Biochemist: The target is a Tr-type G domain-containing protein from Bacteroidota: MEIIVLEGHSNKGKTTTIGLLHQILLQNGGTSTNKQPLGGDQNDFSDIVVNYKNLKIAIFTMGDNSTSISQAIVQYDSLGCNFFICSLSTGTPKIRAHNRINQYQNTRIQKTLSSQNISENQANNNDANQLFQLI

The starting nanobody, numbered sequentially along its chain, is: EVQLVESGGGLVQAGGSLRLFCAASGFTFSSLDMAWLRQAPGKRREWVALIFSSGITVYAKSVKDRFTISRDNAKNTVSLQMNSLKPEDTAIYFCAKFDLGGADFFSSWGQGTQVTVSS

Predicted starting complex, target first:
Amino acid sequence: MEIIVLEGHSNKGKTTTIGLLHQILLQNGGTSTNKQPLGGDQNDFSDIVVNYKNLKIAIFTMGDNSTSISQAIVQYDSLGCNFFICSLSTGTPKIRAHNRINQYQNTRIQKTLSSQNISENQANNNDANQLFQLI
Amino acid sequence: EVQLVESGGGLVQAGGSLRLFCAASGFTFSSLDMAWLRQAPGKRREWVALIFSSGITVYAKSVKDRFTISRDNAKNTVSLQMNSLKPEDTAIYFCAKFDLGGADFFSSWGQGTQVTVSS
Repeated sequence: MEIIVLEGHSNKGKTTTIGLLHQILLQNGGTSTNKQPLGGDQNDFSDIVVNYKNLKIAIFTMGDNSTSISQAIVQYDSLGCNFFICSLSTGTPKIRAHNRINQYQNTRIQKTLSSQNISENQANNNDANQLFQLI
Repeated sequence: EVQLVESGGGLVQAGGSLRLFCAASGFTFSSLDMAWLRQAPGKRREWVALIFSSGITVYAKSVKDRFTISRDNAKNTVSLQMNSLKPEDTAIYFCAKFDLGGADFFSSWGQGTQVTVSS
């Protein structure tokens, strides 16, 4: 299983960006199995997307909880997922999550923030497309 | 809470077929995601097939193209058609609720049904 991590500060568009990636996967022949809310203030969710390139793509956006990320990685790996796509909030160490992620082939992508030269929507779309290119 | 009862297990020769059934009780069966798992002697319990409430199915690599999971929401049943059986398919087979949002992905286990595949 390969792990793709979108890293950045809380409430900076990580869940929205992974939501855009989820939509891109569905638009490109992926099928949502059962998108589930994970709770919290950011509309976090999980899903397994199937049928895109005959892959099982796990999505898990609860980036603020190091223990939940670490447990989810083990559970989705046990389901035979090819990819695990998550967010990871910065500002605290997240030691359990980093230790688990580092046991796998992994790619870390930094969240692009809006500026005077790029809108929030553009930043999120650009990051979602960058994530999609790694699948 | 959902209660699950497995049936249809037995002794079969290698290359044979068997159909397992899972009877579920509960008001929300049509909204549940369901699974078949198995446990061979001395091994950990492993999933073999998933069926989502949408009807989408997912299979473990070891059983893909040989096993078929299906559901009948009118009868509150989940079935597992097992074809081209091998001695390595010998296990106790369990029906379970599957929940991606849960702390554990599999819960509400049945008692299981024994499948024995002779060479």

Structural biologist: All structures and outcomes here come from computational prediction, not from experiment.

Biochemist: What does tryptophan in place of the binder's Phe105, in CDR3, do?

Structural biologist: Predicted binding is reduced. Phe105 rests against the target's helical Gln75, Tyr76 and Leu79, whereas the variant cannot be placed reliably. The larger ring may not fit there, and phenylalanine stays.

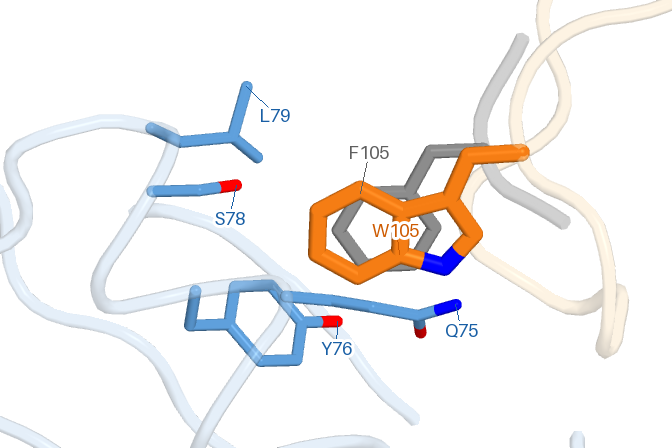
Tryptophan (orange) in place of Phe105 (gray), with target Gln75, Tyr76 and Leu79 (blue). These views use one predicted model apiece and draw its polar contacts as dashes; the discussion ignores those that don't recur across predictions.

Biochemist: And methionine in place of Leu100, in the same loop?

Structural biologist: It comes out ahead in the prediction and becomes the running best. Leucine contacts the target's Ile48 and Tyr76; methionine lies against Asn34, Asp47 and Ile48. Its flexible, unbranched chain may follow the target's strand more closely.

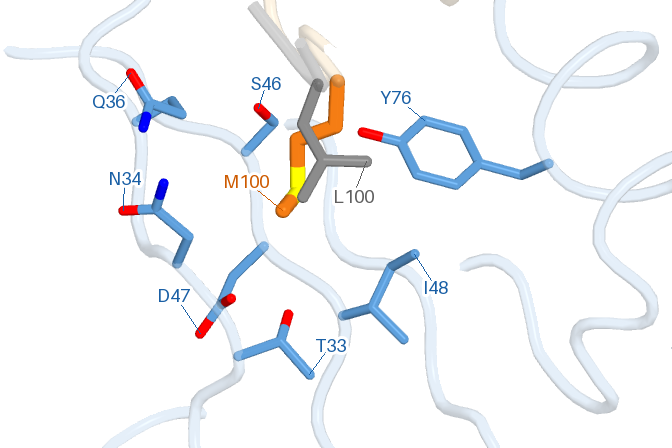
Methionine in place of Leu100, with target Asn34, Asp47, Ile48 and Tyr76.

Biochemist: What about alanine in place of neighboring Gly101?

Structural biologist: Predicted binding is essentially unchanged, so glycine stays. Both residues only graze the target's Gln36, Leu38 and Ser46, with alanine also brushing Pro37.

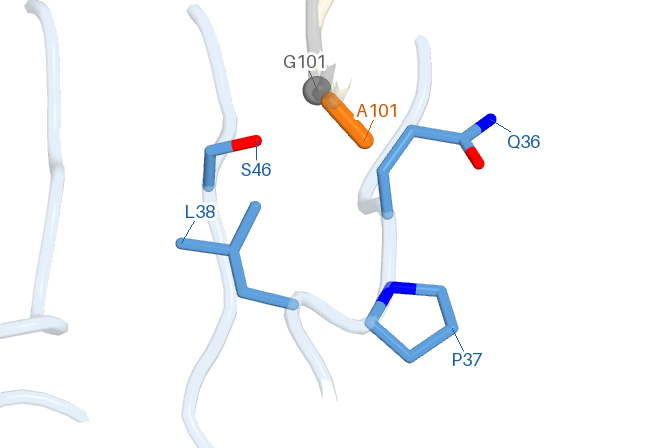
Alanine in place of Gly101, with target Gln36, Pro37, Leu38 and Ser46.

Biochemist: In CDR2, how does lysine in place of Ser54 fare?

Structural biologist: Predicted affinity rises, and lysine is carried forward. Serine's hydrogen bond to the target's Thr33 backbone gives way to glancing contact with Ser32 and Thr33, while binder Met100 gains contact with target Tyr76. The local contacts don't explain the gain.

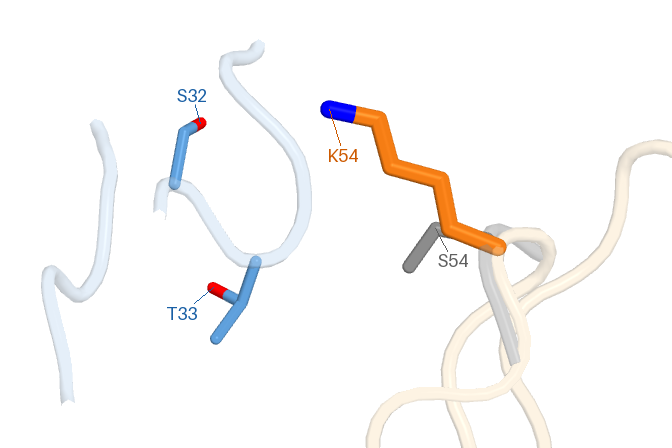
Lysine in place of Ser54, with target Ser32 and Thr33.

Biochemist: And leucine in place of Ile56, also in CDR2?

Structural biologist: Predicted affinity falls sharply. Isoleucine sits against the target's loop residues Thr31 and Thr33; with leucine, no dependable binding arrangement emerges. These side chains are isomers, so shape probably matters.

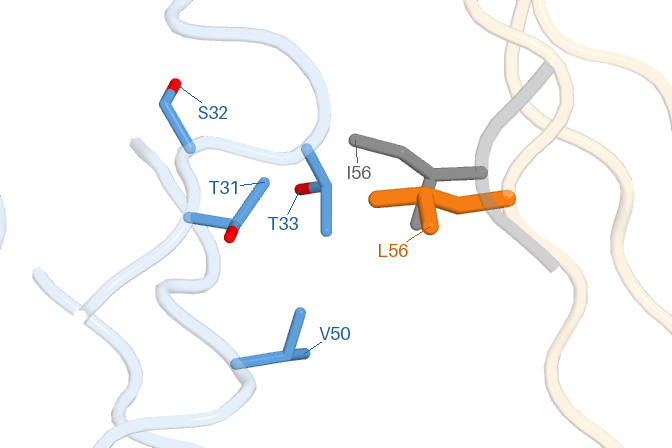
Leucine in place of Ile56, with target Thr31 and Thr33.

Biochemist: What about arginine in place of Ile56?

Structural biologist: The predicted effect is strongly negative, so isoleucine stays. The binder's placement is again uncertain. A long, charged side chain may be a poor substitute for compact packing against the target's threonines.

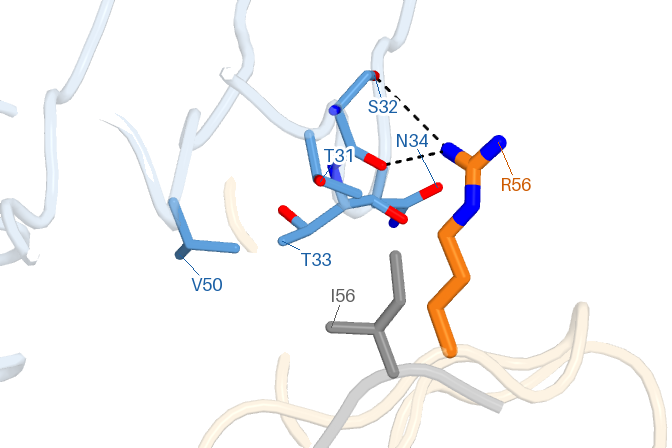
Arginine in place of Ile56, with target Thr31, Thr33 and Asn34.

Biochemist: Suppose a variant combines arginine in place of CDR2's Phe52 with, in CDR3, valine in place of Met100, phenylalanine in place of Asp104 and isoleucine in place of Phe105?

Structural biologist: It comes out far behind in the prediction and is dropped. In the running best, Phe52 contacts the target's Thr33 and Asn34, Met100 its strand around Ile48, and Phe105 its helix, while Asp104 skims its Gln75. The variant has no trustworthy placement, and no single edit can be blamed.

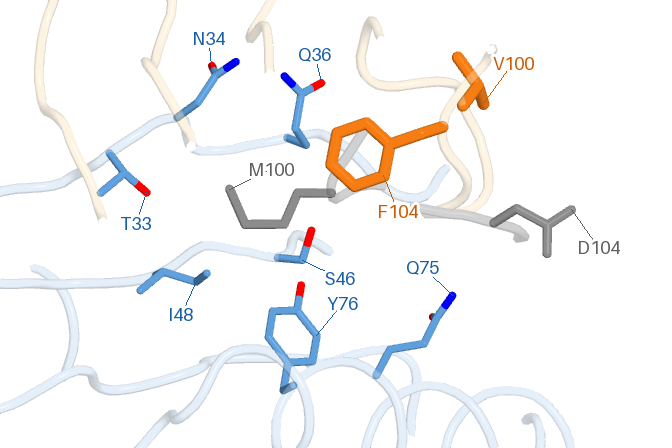
Valine in place of Met100 and phenylalanine in place of Asp104, overlaid on the earlier pose, with target Ile48, Gln75 and Tyr76.

Biochemist: What about threonine in place of CDR1's Asp33, glycine in place of CDR2's Ser53, and, in CDR3, asparagine in place of Phe98 and tyrosine in place of Phe105?

Structural biologist: Predicted binding is greatly reduced, and none is kept. Beforehand, binder Asp33 hydrogen-bonds to target Asn34, both phenylalanines contact target Leu79, and Ser53 has no consistent partner. Afterward, the complex cannot be modelled confidently. Added polarity near Leu79 may hurt, but the edits aren't separated.

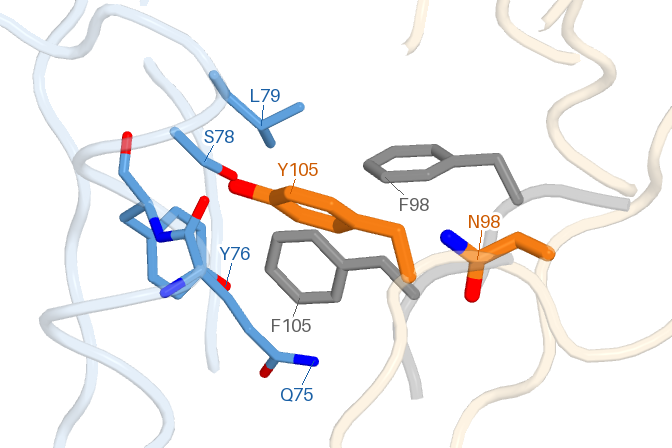
Tyrosine in place of Phe105 and asparagine in place of Phe98, overlaid on the earlier pose, with target Gln75, Tyr76 and Leu79.

Biochemist: How about phenylalanine in place of Val58, in CDR2?

Structural biologist: That is expected to enhance affinity greatly, giving a new running best. Valine contacts only the target's Lys56; the ring also reaches Ile48 and Val50, plausibly burying more hydrophobic surface. Binder Trp47 and Leu50 gain packing against target Ser78 and Leu79, respectively, although binder Ile56 loses target Thr31.

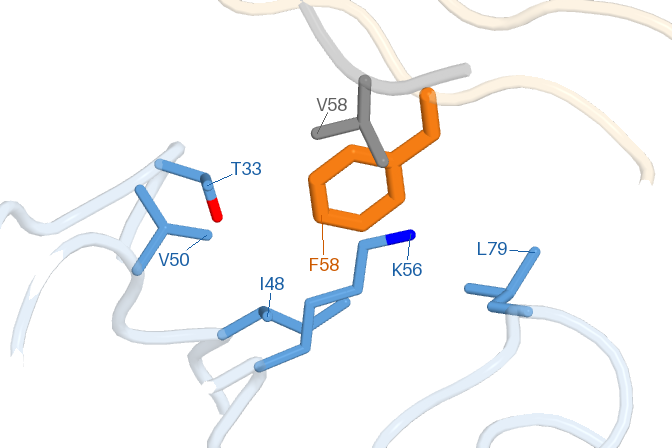
Phenylalanine in place of Val58, with target Ile48, Val50 and Lys56.

Biochemist: And leucine in place of Phe52?

Structural biologist: Predicted affinity falls steeply, so phenylalanine stays. Leucine keeps the contact with target Thr33 and adds Asn34, but the binder shifts. Despite other new contacts, its Trp47 loses a hydrogen bond to the target's Ser78 backbone, and its Phe58 and Phe98 leave target Val50 and Leu79, respectively. The ring may help set the binder's orientation.

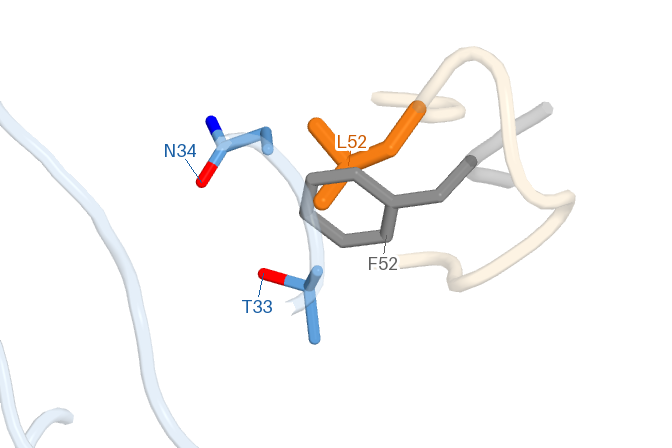
Leucine in place of Phe52, with target Thr33 and Asn34.

Biochemist: What does leucine in place of Ile56 do now that Phe58 is present?

Structural biologist: It comes out behind in the prediction and isn't kept. Either isomer contacts target Thr33, but the variant loses a hydrogen bond that binder Lys54 now makes to the target's Ser32 backbone. Different branching may unsettle this part of CDR2.

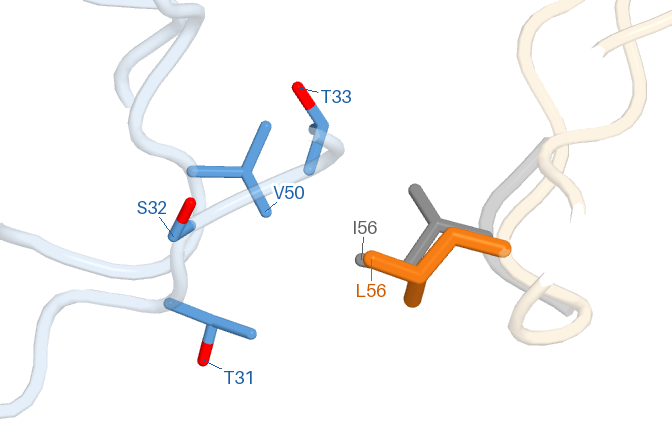
Leucine in place of Ile56, with target Ser32, Thr33 and Val50.

Biochemist: And serine in place of Met100?

Structural biologist: Predicted binding is reduced, so methionine stays. It spans the target's Asn34, Asp47, Ile48 and Tyr76, with a backbone hydrogen bond to Ser46. Serine makes only faint contacts, probably being too short and polar to fill that space. The packing recently gained by binder Trp47 and Leu50 also disappears.

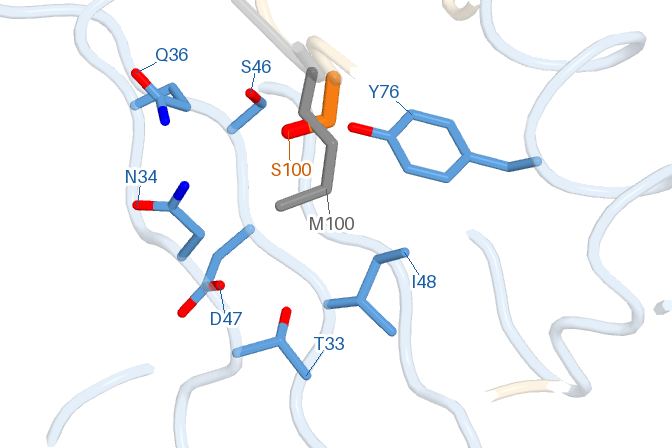
Serine in place of Met100, with target Asn34, Ser46, Ile48 and Tyr76.

Biochemist: What happens with asparagine in place of Ser53 plus, in CDR3, serine in place of Asp99, alanine in place of Gly101 and lysine in place of Asp104?

Structural biologist: Predicted binding is improved, and all four join the running best. Ala101 settles against target Gln36, which glycine only grazes. Asn53 newly brushes target Thr33 and Asn34, while binder positions 99 and 104 still skim Gln36 and Gln75, respectively. CDR3 also becomes more positive. No edit earns the credit individually, and alanine alone makes no clear difference in the earlier variant.

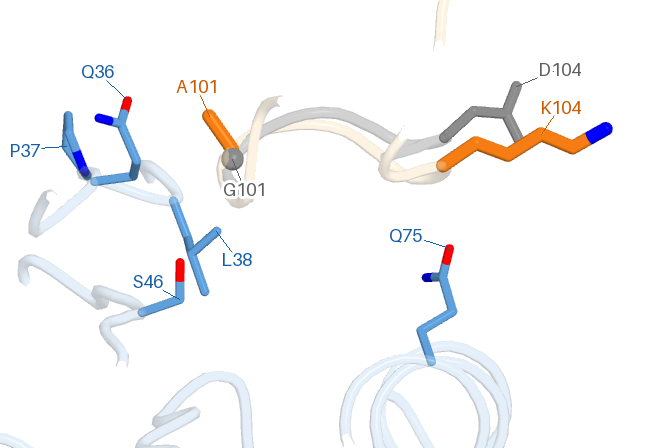
Alanine in place of Gly101 and lysine in place of Asp104, with target Gln36 and Gln75.

Biochemist: How does methionine in place of Phe58 compare?

Structural biologist: It comes out about level in the prediction, so phenylalanine stays. Methionine keeps the target's Ile48 and Lys56, trading Thr33 and Val50 for Leu79. Hydrophobic reach seems to matter more here than aromaticity.

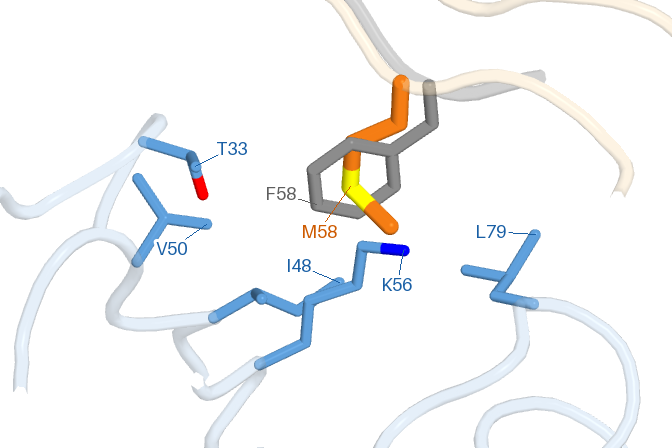
Methionine in place of Phe58, with target Ile48, Val50, Lys56 and Leu79.

Biochemist: And methionine in place of Ala101?

Structural biologist: The predicted effect is negative, and alanine stays. Both contact target Gln36, but binder Phe105 loses its backbone hydrogen bond to target Gln75. The added bulk may nudge CDR3 out of position.

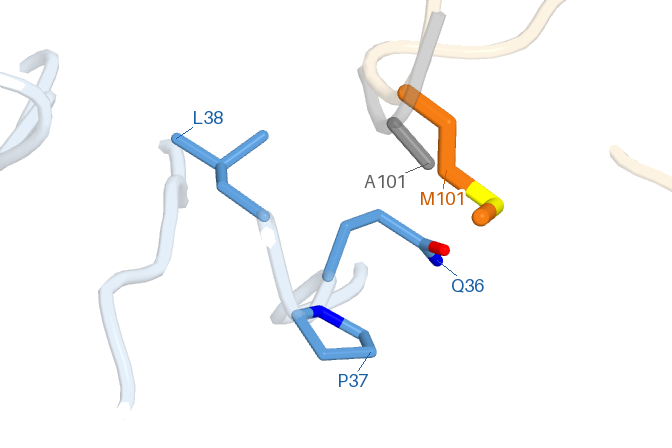
Methionine in place of Ala101, with target Gln36, Pro37 and Leu38.

Biochemist: What about alanine in place of Asn53?

Structural biologist: Predicted binding is about the same, and asparagine is retained. Its light touch on target Thr33 and Asn34 vanishes with alanine, suggesting that it contributes little.

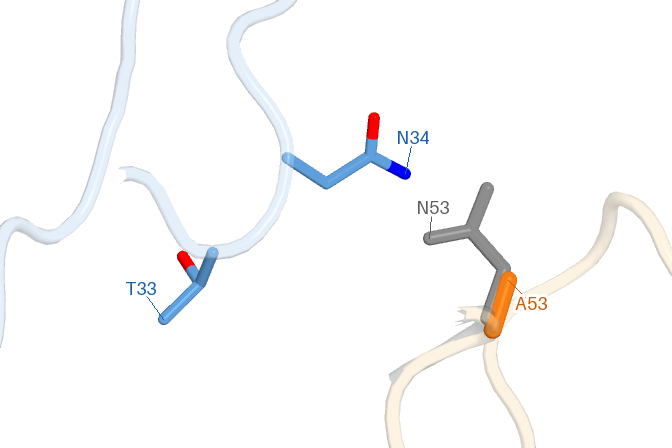
Alanine in place of Asn53, with target Thr33 and Asn34.

Biochemist: And isoleucine in place of Phe52?

Structural biologist: That is expected to reduce affinity greatly, so it is dropped. Contact moves from target Thr33 to Asn34, and CDR3 picks up target Gln71 and Ala72. However, binder Trp47 and Lys54 lose their hydrogen bonds, and Phe98 leaves target Leu79. As with leucine, removing the ring appears to disturb the wider interface.

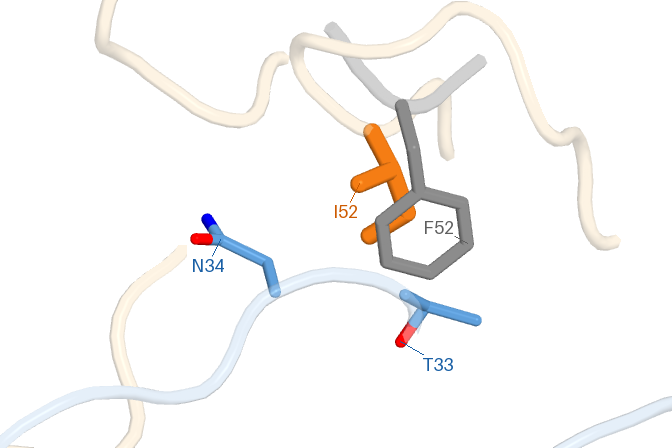
Isoleucine in place of Phe52, with target Thr33 and Asn34.

Biochemist: What does isoleucine in place of Met100 do?

Structural biologist: Predicted affinity falls, and methionine stays. Isoleucine keeps the target's Asp47 and Tyr76 and leans on Gln36 and Ser46, but loses Asn34, Ile48 and the backbone hydrogen bond to Ser46. Hydrophobicity alone seems insufficient without a long, unbranched chain.

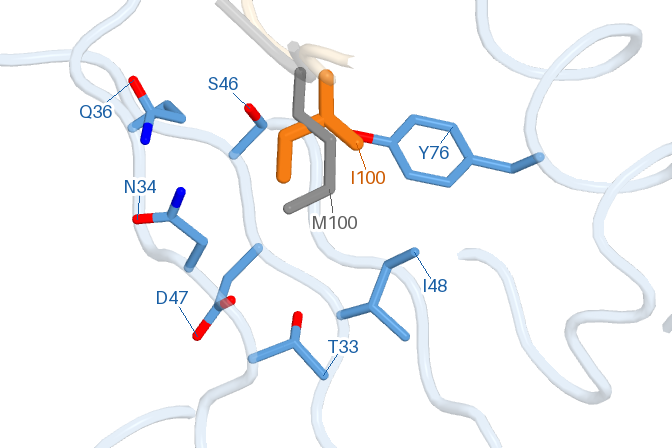
Isoleucine in place of Met100, with target Gln36, Ser46, Asp47, Ile48 and Tyr76.

Biochemist: Which design is best overall?

Structural biologist: The one carrying Asn53, Lys54, Phe58, Ser99, Met100, Ala101 and Lys104. It has a confidently modelled interface and comes out far ahead of the start in the prediction: EVQLVESGGGLVQAGGSLRLFCAASGFTFSSLDMAWLRQAPGKRREWVALIFNKGITFYAKSVKDRFTISRDNAKNTVSLQMNSLKPEDTAIYFCAKFSMAGAKFFSSWGQGTQVTVSS

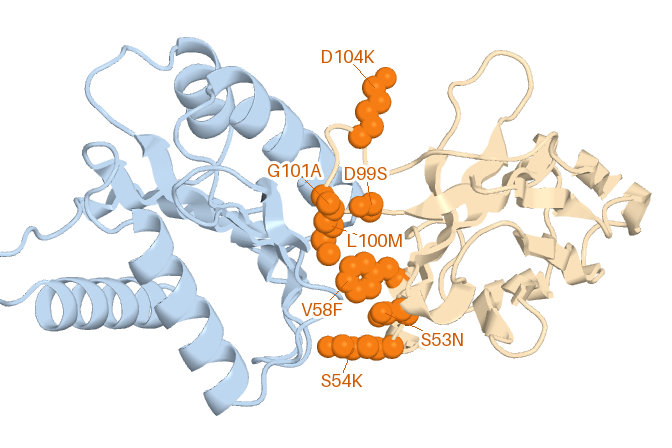
The final complex, with the target pale blue, the binder pale orange and side chains that differ from the start as orange spheres.

Biochemist: So what does this target want from a binder?

Structural biologist: The predictions favor hydrophobic cover for the target's Ile48 and its helix around Leu79. On the binder, that means flexible methionine at 100, a large nonpolar residue such as phenylalanine or methionine at 58, and Phe105 against the helix. Framework Trp47, along with Leu50 and Phe98, also lines that helix, though none is edited alone.

Along the target's Ser32 to Asn34 loop, they favor the binder's aromatic Phe52 and beta-branched Ile56, with hydrogen bonds from its Asp33 and Lys54. Binder position 101 does best kept small, while 53 accepts asparagine or alanine. The predictions argue against branched aliphatic residues at 52, leucine or arginine at 56, short or branched side chains at 100, methionine at 101 and tryptophan at 105.